Side-chain swaps in a nanobody designed against a Gluconobacter Hint domain protein

The target is a Hedgehog/Intein (Hint) domain-containing protein from Gluconobacter.

Target sequence: MAATTITVGDVVKWRGSLHVIAEIQSGNAALCPVFPTRTIRHRADILIEFPDTLHLGLVDGALIRCEPFVFHNACKLTKDGSLSPALLCRMRRAIEREMDARRVEAGVAKYLVR

Starting nanobody, numbered sequentially along the chain: QVQLVESGGGLVQPGRSLRLSCAASGYDFDHAFFAWYRQAPGKQRELVASIIGFTNTKYADSVKGRFTISRDNGKNTVYLQMNSLKPEDTAVYYCNVITPYYWGQGTQVTVSS

Co-folded model of the target and the binder:
């Protein structure tokens, strides 16, 4: 099998759904899911715009949810494309913004310690 | 049901080290966002350290260079390595997946002679 180097910004398929690699470390990956469009979904979503939609085989309004999850079997991921540098930059900024917002919300929200 | 369990606290002398652990369970997948908070008696809860994924970390100024947040390579577990502890670090430490809704009970860290 030809060696394929997976790197940050690559689009990969897992369980039939597309994801973007936000980080790779020691056989693990942080993945942001790609979703079909809706007008308002989640504050961490960013719109995939033309020509990125064309290059990725997506329809208008597809979104990247910039709320990554950790996947521990990165060797099982197969590359399906890559984000443009501009879209990758937008995704990285959106991840940071979501983290920053959550830090503030956790600091000001009332909560019960269990 | 989502649960967060902190462990590793204790009583230590100034200058010593502790490693806190946070095990998260009840999630469908491992979260990339984790943070450690602390609360000293009579004070508001404050952010100590946060991590996105594996290497994207941020720290409170008061702990930068002394504390390190990291993630386990095979478990939904996050660590806080606390070196060069000071009496000012005395607090209950809480981990969180950076949401206002789910908190653990915390682990006490006491730094005194």
């Amino acid at each position: 099998m030809a060696a394929t180097t997976i790197t940050v910004g690559d689009v990969v398929k897992w369980r039939g759904s597309l994801h973007v690699i936000a980080e790779i470390q020691s056989g693990n990956a942080a993945l942001c899911p790609v979703f079909p469009t809706r007008t308002i979904r989640h504050r961490a979503d960013i719109l995939i715009e033309f020509p990125d939609t064309l290059h990725l085989g997506l329809v208008d309004g597809a979104l990247i949810r910039c709320e990554p999850f950790v996947f521990h079997n990165a060797c099982k991921l197969t590359k399906d494309g890559s984000l443009s540098p501009a879209l990758l930059c937008r995704m990285r900024r959106a991840i940071e913004r979501e983290m920053d917002a959550r830090r503030v919300e956790a600091g000001v929200a009332k909560y019960l310690v269990r | 049901q989502v649960q967060l369990v902190e462990s590793g606290g204790g009583l230590v002398q100034p200058g010593r080290s502790l490693r806190l652990s946070c095990a998260a369970s009840g999630y469908d997948f491992d979260h990339a966002f984790f943070a450690w908070y602390r609360q000293a008696p009579g004070k508001q809860r404050e952010l100590v350290a946060s991590i996105i994924g594996f290497t994207n970390t941020k720290y409170a100024d008061s702990v930068k260079g002394r504390f390190t947040i990291s993630r386990d390579n095979g478990k939904n577990t996050v660590y806080l390595q606390m070196n060069s502890l000071k009496p000012e670090d005395t607090a209950v430490y809480y981990c969180n997946v950076i949401t206002p809704y789910y908190w653990g009970q915390g682990t006490q860290v006491t730094v005194s002679s």

All structures and all changes in binding described here come from computation, not experiment.

Round 1. The binder takes leucine in place of Gly53 and serine in place of Thr55, both in CDR2, and the pair is predicted to be neutral. Whereas the glycine only grazes the target's Glu23, leucine rests against Glu23, Ala30 and Pro68. Serine, however, loses the threonine's hydrogen bonds to Glu23, and the binder's Phe54 loses its backbone bond to the same residue. A nonpolar gain may be cancelling a polar loss. The starting design remains the incumbent, the best so far.

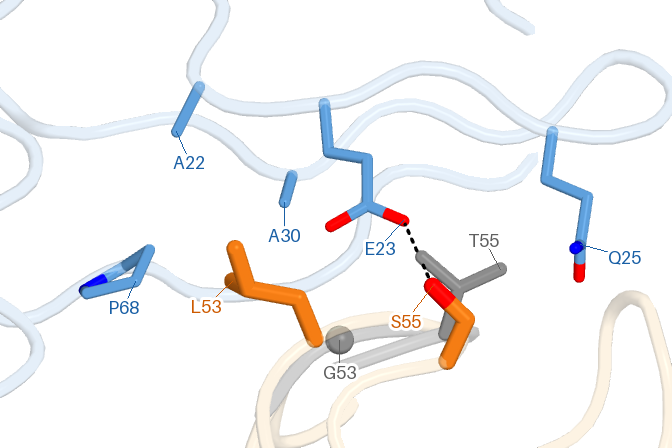
Leucine in place of Gly53 and serine in place of Thr55 near target Glu23, Ala30 and Pro68, with old side chains gray, new ones orange and target residues blue. The close-ups each come from a single predicted structure, whose polar contacts are dashed; the description keeps to bonds found in a majority of the models.

Round 2. With lysine in place of Ile52 in CDR2, the modelled interaction gets weaker. The isoleucine lies against Ile95 and Met99, a hydrophobic patch on a target helix. The variant cannot be placed reliably, so its contacts are unknown, but burying a charge on such a patch would probably be costly. Ile52 stays.

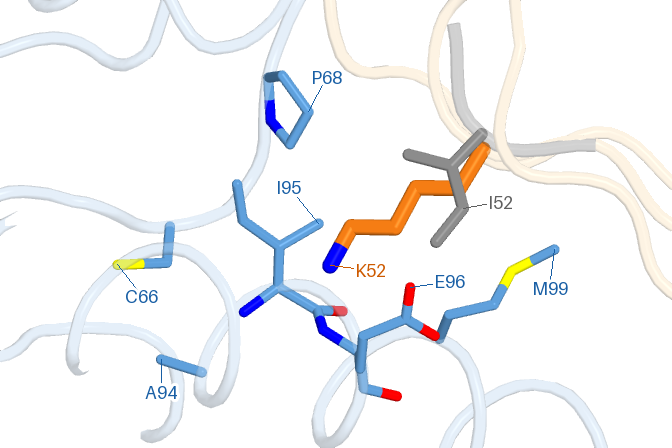
Lysine in place of Ile52, laid onto the earlier design's pose, near target Ile95, Glu96 and Met99.

Round 3. Tyrosine in place of Phe33 in CDR1 and glycine in place of Asn56 in CDR2 have a negative predicted effect. In the incumbent, the Phe33 ring sits among the target's Pro68, Ile95, Glu98, Met99 and Arg102, while Asn56 hydrogen-bonds to Glu96. An added hydroxyl may fit poorly around the ring, and glycine has no side chain to offer Glu96. The variant's binding mode is uncertain, so either swap could be responsible, and neither is kept.

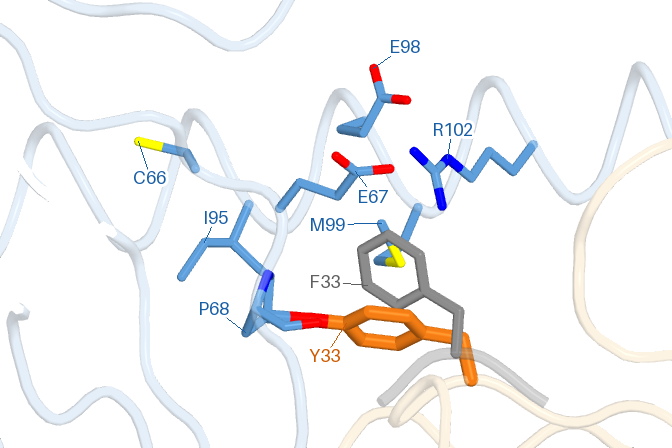
Tyrosine in place of Phe33, among target Pro68, Ile95, Glu98, Met99 and Arg102.

Round 4. Asparagine in place of Phe54 in CDR2 is predicted to be deleterious. The phenylalanine spreads over Glu23, Gln25, Asn28 and Val70 on the target's strands. No dependable complex emerges for the variant, but a small amide presumably cannot cover the surface that a broad ring does. The incumbent stands.

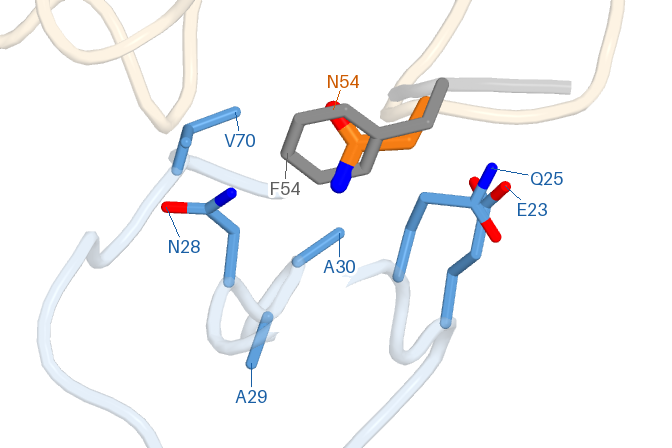
Asparagine in place of Phe54, laid onto the earlier design's pose, near target Glu23, Gln25, Asn28 and Val70.

Round 5. Threonine in place of Ser50 and tyrosine in place of Phe54, both in CDR2, make the modelled interaction weaker. The serine lies at the edge of contact with the target's Met99 and Arg103, and the phenylalanine covers the strand surface. Each swap adds only a methyl or a hydroxyl, which might crowd a close fit, but the variant's placement is too doubtful to show this or to single out either change. Both are dropped.

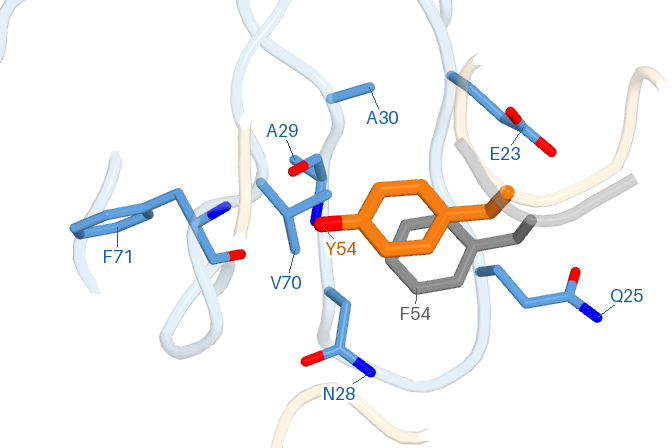
Tyrosine in place of Phe54, laid onto the earlier design's pose, near target Gln25, Asn28, Ala30 and Val70.

Round 6. With leucine in place of Phe29 in CDR1 and methionine in place of Gly53, the modelled interaction gets much stronger. Leucine preserves the old ring's contact with the target's Phe69. Methionine reaches Ala22, Glu23, Ala30 and Pro68 where glycine offered almost nothing, and the binder's Phe54 adds contacts with Ile24 and Ala30, although Ile52 leaves Ile95. A flexible, nonpolar chain filling empty space is a plausible explanation, but the credit belongs to the pair. This design becomes the incumbent.

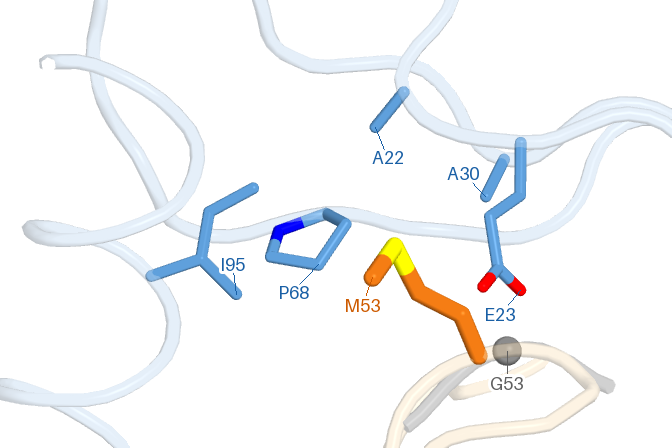
Methionine in place of Gly53, near target Ala22, Glu23, Ala30, Pro68 and Ile95.

Round 7. Glycine in place of Phe54 has a strongly negative predicted effect. The incumbent's ring contacts the target's Glu23, Ile24, Gln25, Asn28, Ala29, Ala30 and Val70. Glycine gives up that whole side chain and may also loosen the loop whose backbone bonds to Glu23. This is an inference, since the variant has no trustworthy placement. Phe54 is retained.

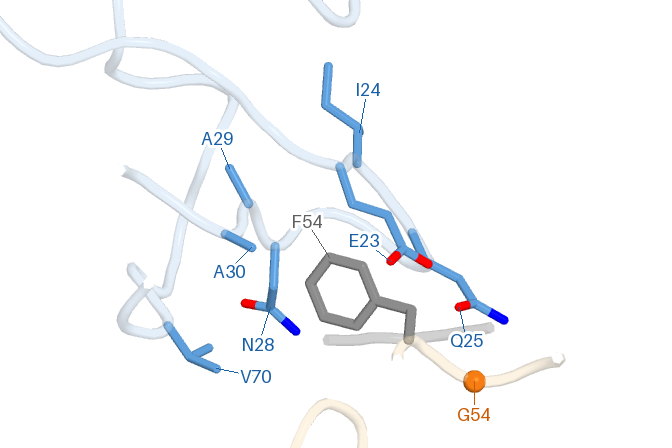
Glycine in place of Phe54, beside target Glu23, Ile24, Gln25, Asn28, Ala30 and Val70.

Round 8. Phenylalanine in place of Leu29, together with histidine in place of Ser50, is predicted to be deleterious. Either residue at position 29 contacts the target's Phe69. Histidine hydrogen-bonds to Arg103, as the incumbent's serine does, and also meets Met99, but the binder's framework residue Tyr37 loses Ala106 and Gly107. The bulkier histidine may hold the binder off the helix, though its effect cannot be separated from the reversal at position 29. The incumbent is unchanged.

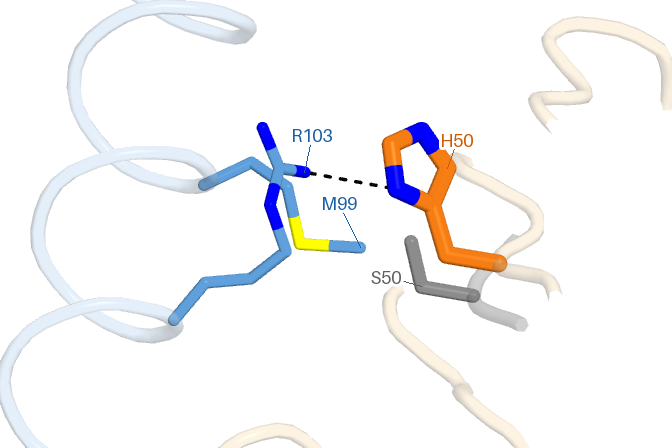
Histidine in place of Ser50, next to target Met99 and Arg103.

Round 9. For leucine in place of Ile98 in CDR3, the predicted effect is positive. Both isomers lie against the target's Met99 and Arg102, and leucine also reaches Arg103. Branching farther from the backbone may suit a surface formed by methionine and the aliphatic stems of arginines. Although the binder's Thr55 loses its backbone hydrogen bond to Glu23, Leu98 is carried forward.

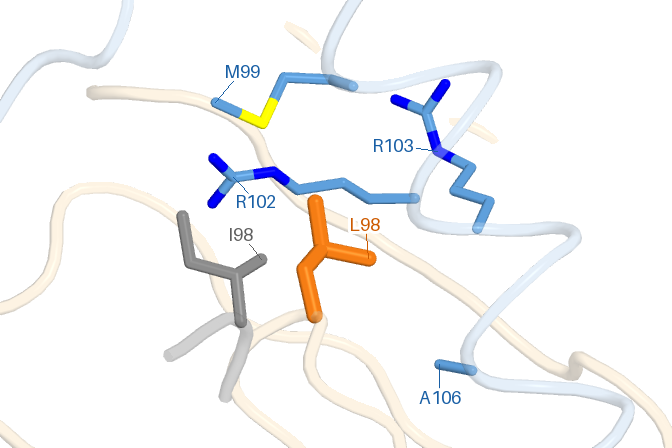
Leucine in place of Ile98, near target Met99, Arg102, Arg103 and Ala106.

Round 10. Histidine in place of Asn96, at the base of CDR3, weakens the modelled interaction. The asparagine only brushes the target's Ala106, and histidine makes fuller contact with it. Across the interface, however, the binder's Asn73 loses a backbone hydrogen bond to Asn28. The larger ring may tilt the binder enough to cost more than it gains. Asn96 stays.

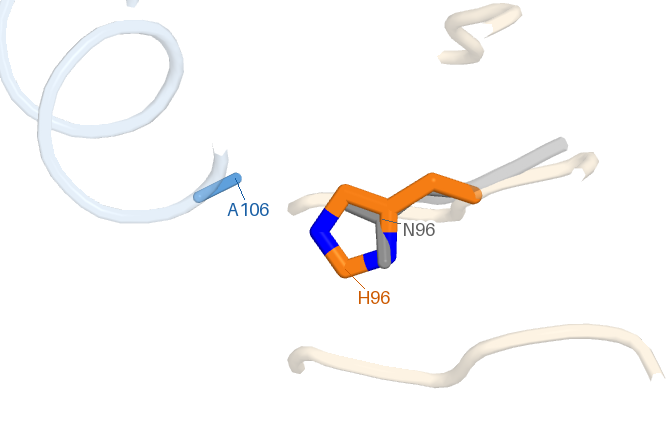
Histidine in place of Asn96, beside target Ala106.

Round 11. Aspartate in place of Pro100 in CDR3 is predicted to be beneficial. The proline skims the target's Glu105, Ala106 and Ala109, and the aspartate has no lasting contact at all, so direct contacts do not explain the gain. Elsewhere, the binder's Phe33 picks up Ile95, Glu98 and Arg102, while Asp30 lies less closely against His72. Releasing the proline's backbone constraint may let the binder settle better on the helix. The variant is the new incumbent.

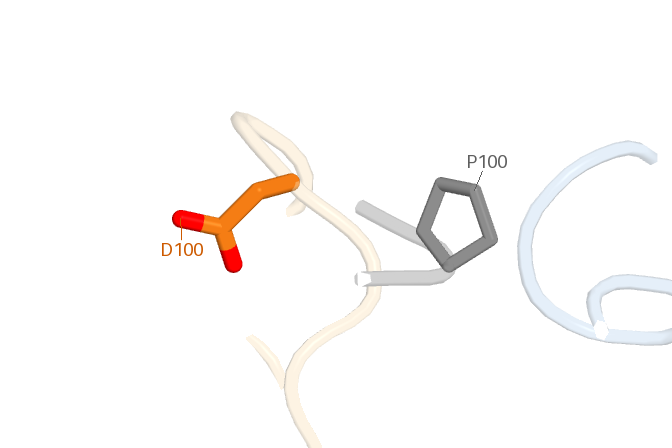
Aspartate in place of Pro100, with the old binder laid onto the new pose and no target residue close enough to be drawn.

Round 12. With arginine in place of Tyr101 in CDR3, the predicted effect is negative. The tyrosine hydrogen-bonds to the target's Glu105 and lies across Glu105, Ala106 and Ala109. Arginine could in principle pair with the glutamate, but in the model it makes only a glancing contact with Leu112. A flat ring with a hydroxyl seems to suit this end of the helix better than a flexible cation, and Tyr101 is kept.

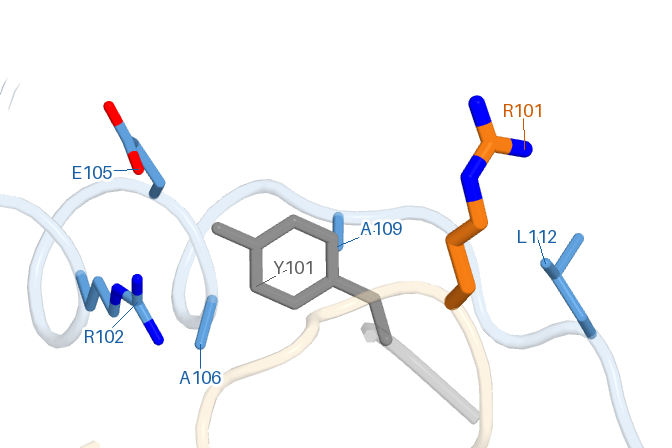
Arginine in place of Tyr101, near target Glu105, Ala106, Ala109 and Leu112.

Round 13. Isoleucine in place of Ala32 in CDR1 makes the modelled interaction much weaker. Alanine touches the target's Pro68, and isoleucine adds Ala30 and Val70. Its neighbours pay for this: the binder's Phe33 loses Pro68 and Ile95, and Leu29 loses Trp14. New contacts with Arg103 and Gln25 elsewhere suggest that the binder has shifted, probably because the site has room only for a small side chain. The swap is discarded.

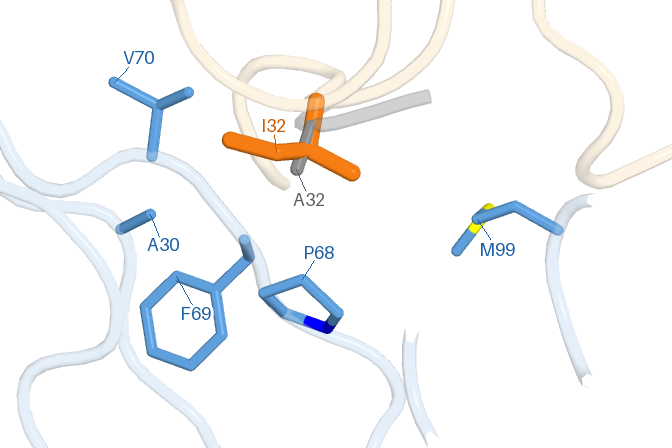
Isoleucine in place of Ala32, near target Ala30, Pro68, Phe69 and Val70.

Round 14. Isoleucine in place of Phe54 and phenylalanine in place of Leu98 are together predicted to be strongly deleterious. Ile54 keeps the backbone bond to the target's Glu23 and much of the strand contact, but falls short of Ala30 and Val70. Phe98 gains Arg103 but lacks the backbone hydrogen bond that the incumbent's leucine makes with Arg102, and the binder's Phe33 slips off Ile95 and Glu98. Too little reach at one site, too much bulk at the other, or both could be the cause. Neither swap survives.

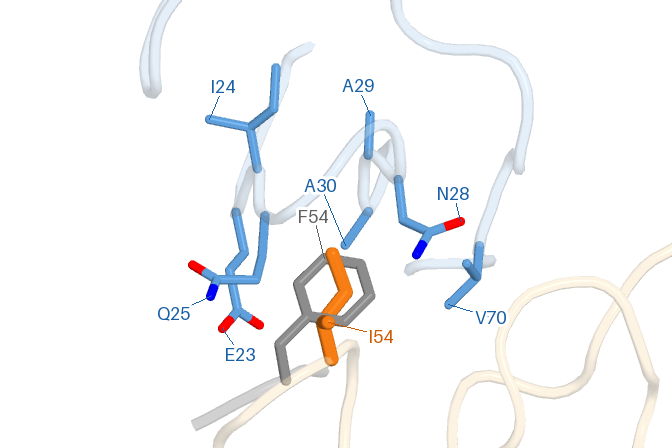
Isoleucine in place of Phe54, near target Glu23, Ile24, Gln25, Asn28, Ala30 and Val70.

Round 15. With glycine in place of Thr99 in CDR3, the modelled interaction gets much weaker. Both residues have only marginal contact with the target's Arg102, which does not account for so large a change. The losses appear elsewhere, as the binder's Phe33, Ile52 and Met53 part from Glu98, Glu96 and Ile95, respectively. The branched threonine may help hold CDR3 in a shape that glycine cannot sustain. Thr99 remains.

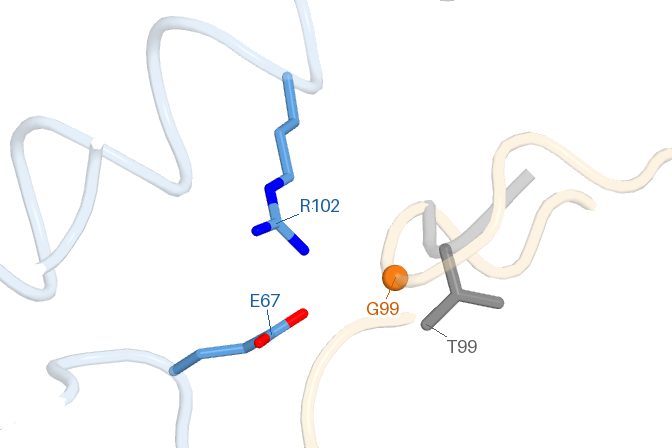
Glycine in place of Thr99, near target Glu67 and Arg102.

Round 16. Arginine in place of Asp30 in CDR1 and histidine in place of Tyr101 have a large negative predicted effect. Arg30 maintains the backbone-to-backbone hydrogen bond with the target's Val70 but loses the aspartate's bond to His72, and the adjacent Leu29 comes away from Trp14 and Phe69. The shorter His101 gives up the tyrosine's hold on Glu105 and Ala106 and merely grazes Ala109 and Val113. Both edges of the interface appear to loosen, so the loss cannot be assigned to one swap. The incumbent holds.

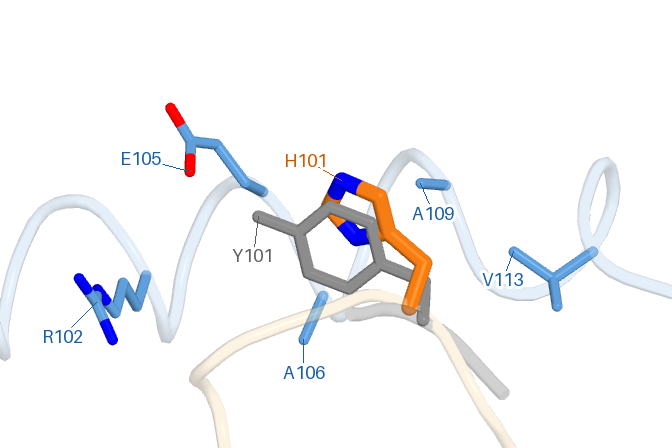
Histidine in place of Tyr101, near target Glu105, Ala106, Ala109 and Val113.

Round 17. Glutamine in place of Ala32 is predicted to be highly deleterious. It trades the alanine's contact with the target's Pro68 for a faint one with Val70. The binder's Leu29 loses Trp14 and Phe69, and Asp30 loses its bond to His72; a salt bridge gained between the binder's Lys58 and the target's Glu96 does not compensate. Since polar glutamine and nonpolar isoleucine both fare badly here, size is the likely problem. Ala32 stays.

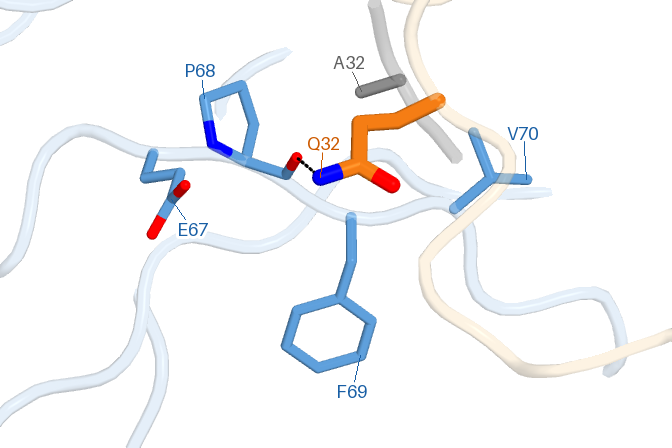
Glutamine in place of Ala32, near target Pro68, Phe69 and Val70.

Round 18. Glutamate in place of Asp30 makes the modelled interaction far weaker. The charge is unchanged and the backbone bond to the target's Val70 persists, but the longer chain leans on Val70 and His72 without hydrogen-bonding to the histidine. The binder's Asn73 also loses its backbone bond to Asn28. Arginine missed His72 as well, which suggests that the bond depends on aspartate's short reach. Asp30 is retained.

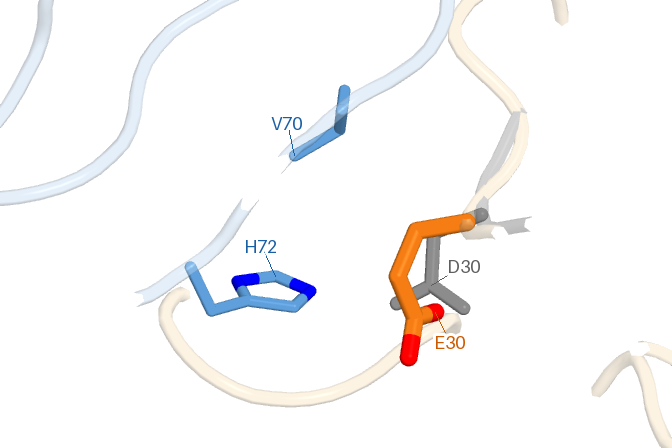
Glutamate in place of Asp30, beside target Val70 and His72.

The best design overall is the incumbent from round 11, which differs from the start by Leu29, Met53, Leu98 and Asp100. Its modelled interaction is much stronger than the starting design's, and its interface is predicted with confidence.

Final sequence: QVQLVESGGGLVQPGRSLRLSCAASGYDLDHAFFAWYRQAPGKQRELVASIIMFTNTKYADSVKGRFTISRDNGKNTVYLQMNSLKPEDTAVYYCNVLTDYYWGQGTQVTVSS

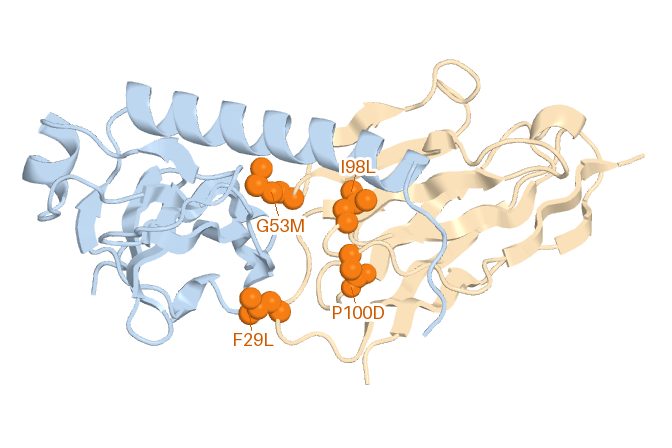
The whole final complex, with the target pale blue, the binder pale orange and the side chains that differ from the start as orange spheres.

The predictions favor a binder that covers both the target's strands and its helix with closely fitted nonpolar side chains. On the strands, they favor phenylalanine at binder position 54, spanning Glu23 to Val70, and methionine at 53, reaching from Ala22 and Ala30 to Pro68 and Ile95. Met53 arrives together with Leu29, which lies against Trp14 and Phe69, so their separate contributions are unknown. Along the helix, the binder's Phe33, Ile52 and Leu98 gather around Met99, and Tyr101 covers Glu105, Ala106 and Ala109.

Around this core, the favored polar contacts run from the binder's Asp30 to His72, Thr55 to Glu23, Asn56 to Glu96, Ser50 to Arg103 and Lys58 to the target's Asp100, though among these only Asp30 is tested alone. In CDR3, threonine at 99 and aspartate at 100 are preferred despite making little or no contact, perhaps because they shape the loop.

The predictions argue against anything bulkier than alanine at 32, lysine at 52, a small or polar replacement at 54, a longer side chain at 30, histidine at 96, glycine at 99 and loss of the tyrosine at 101. Added contact at one position is favored only when the rest of the binder stays well seated.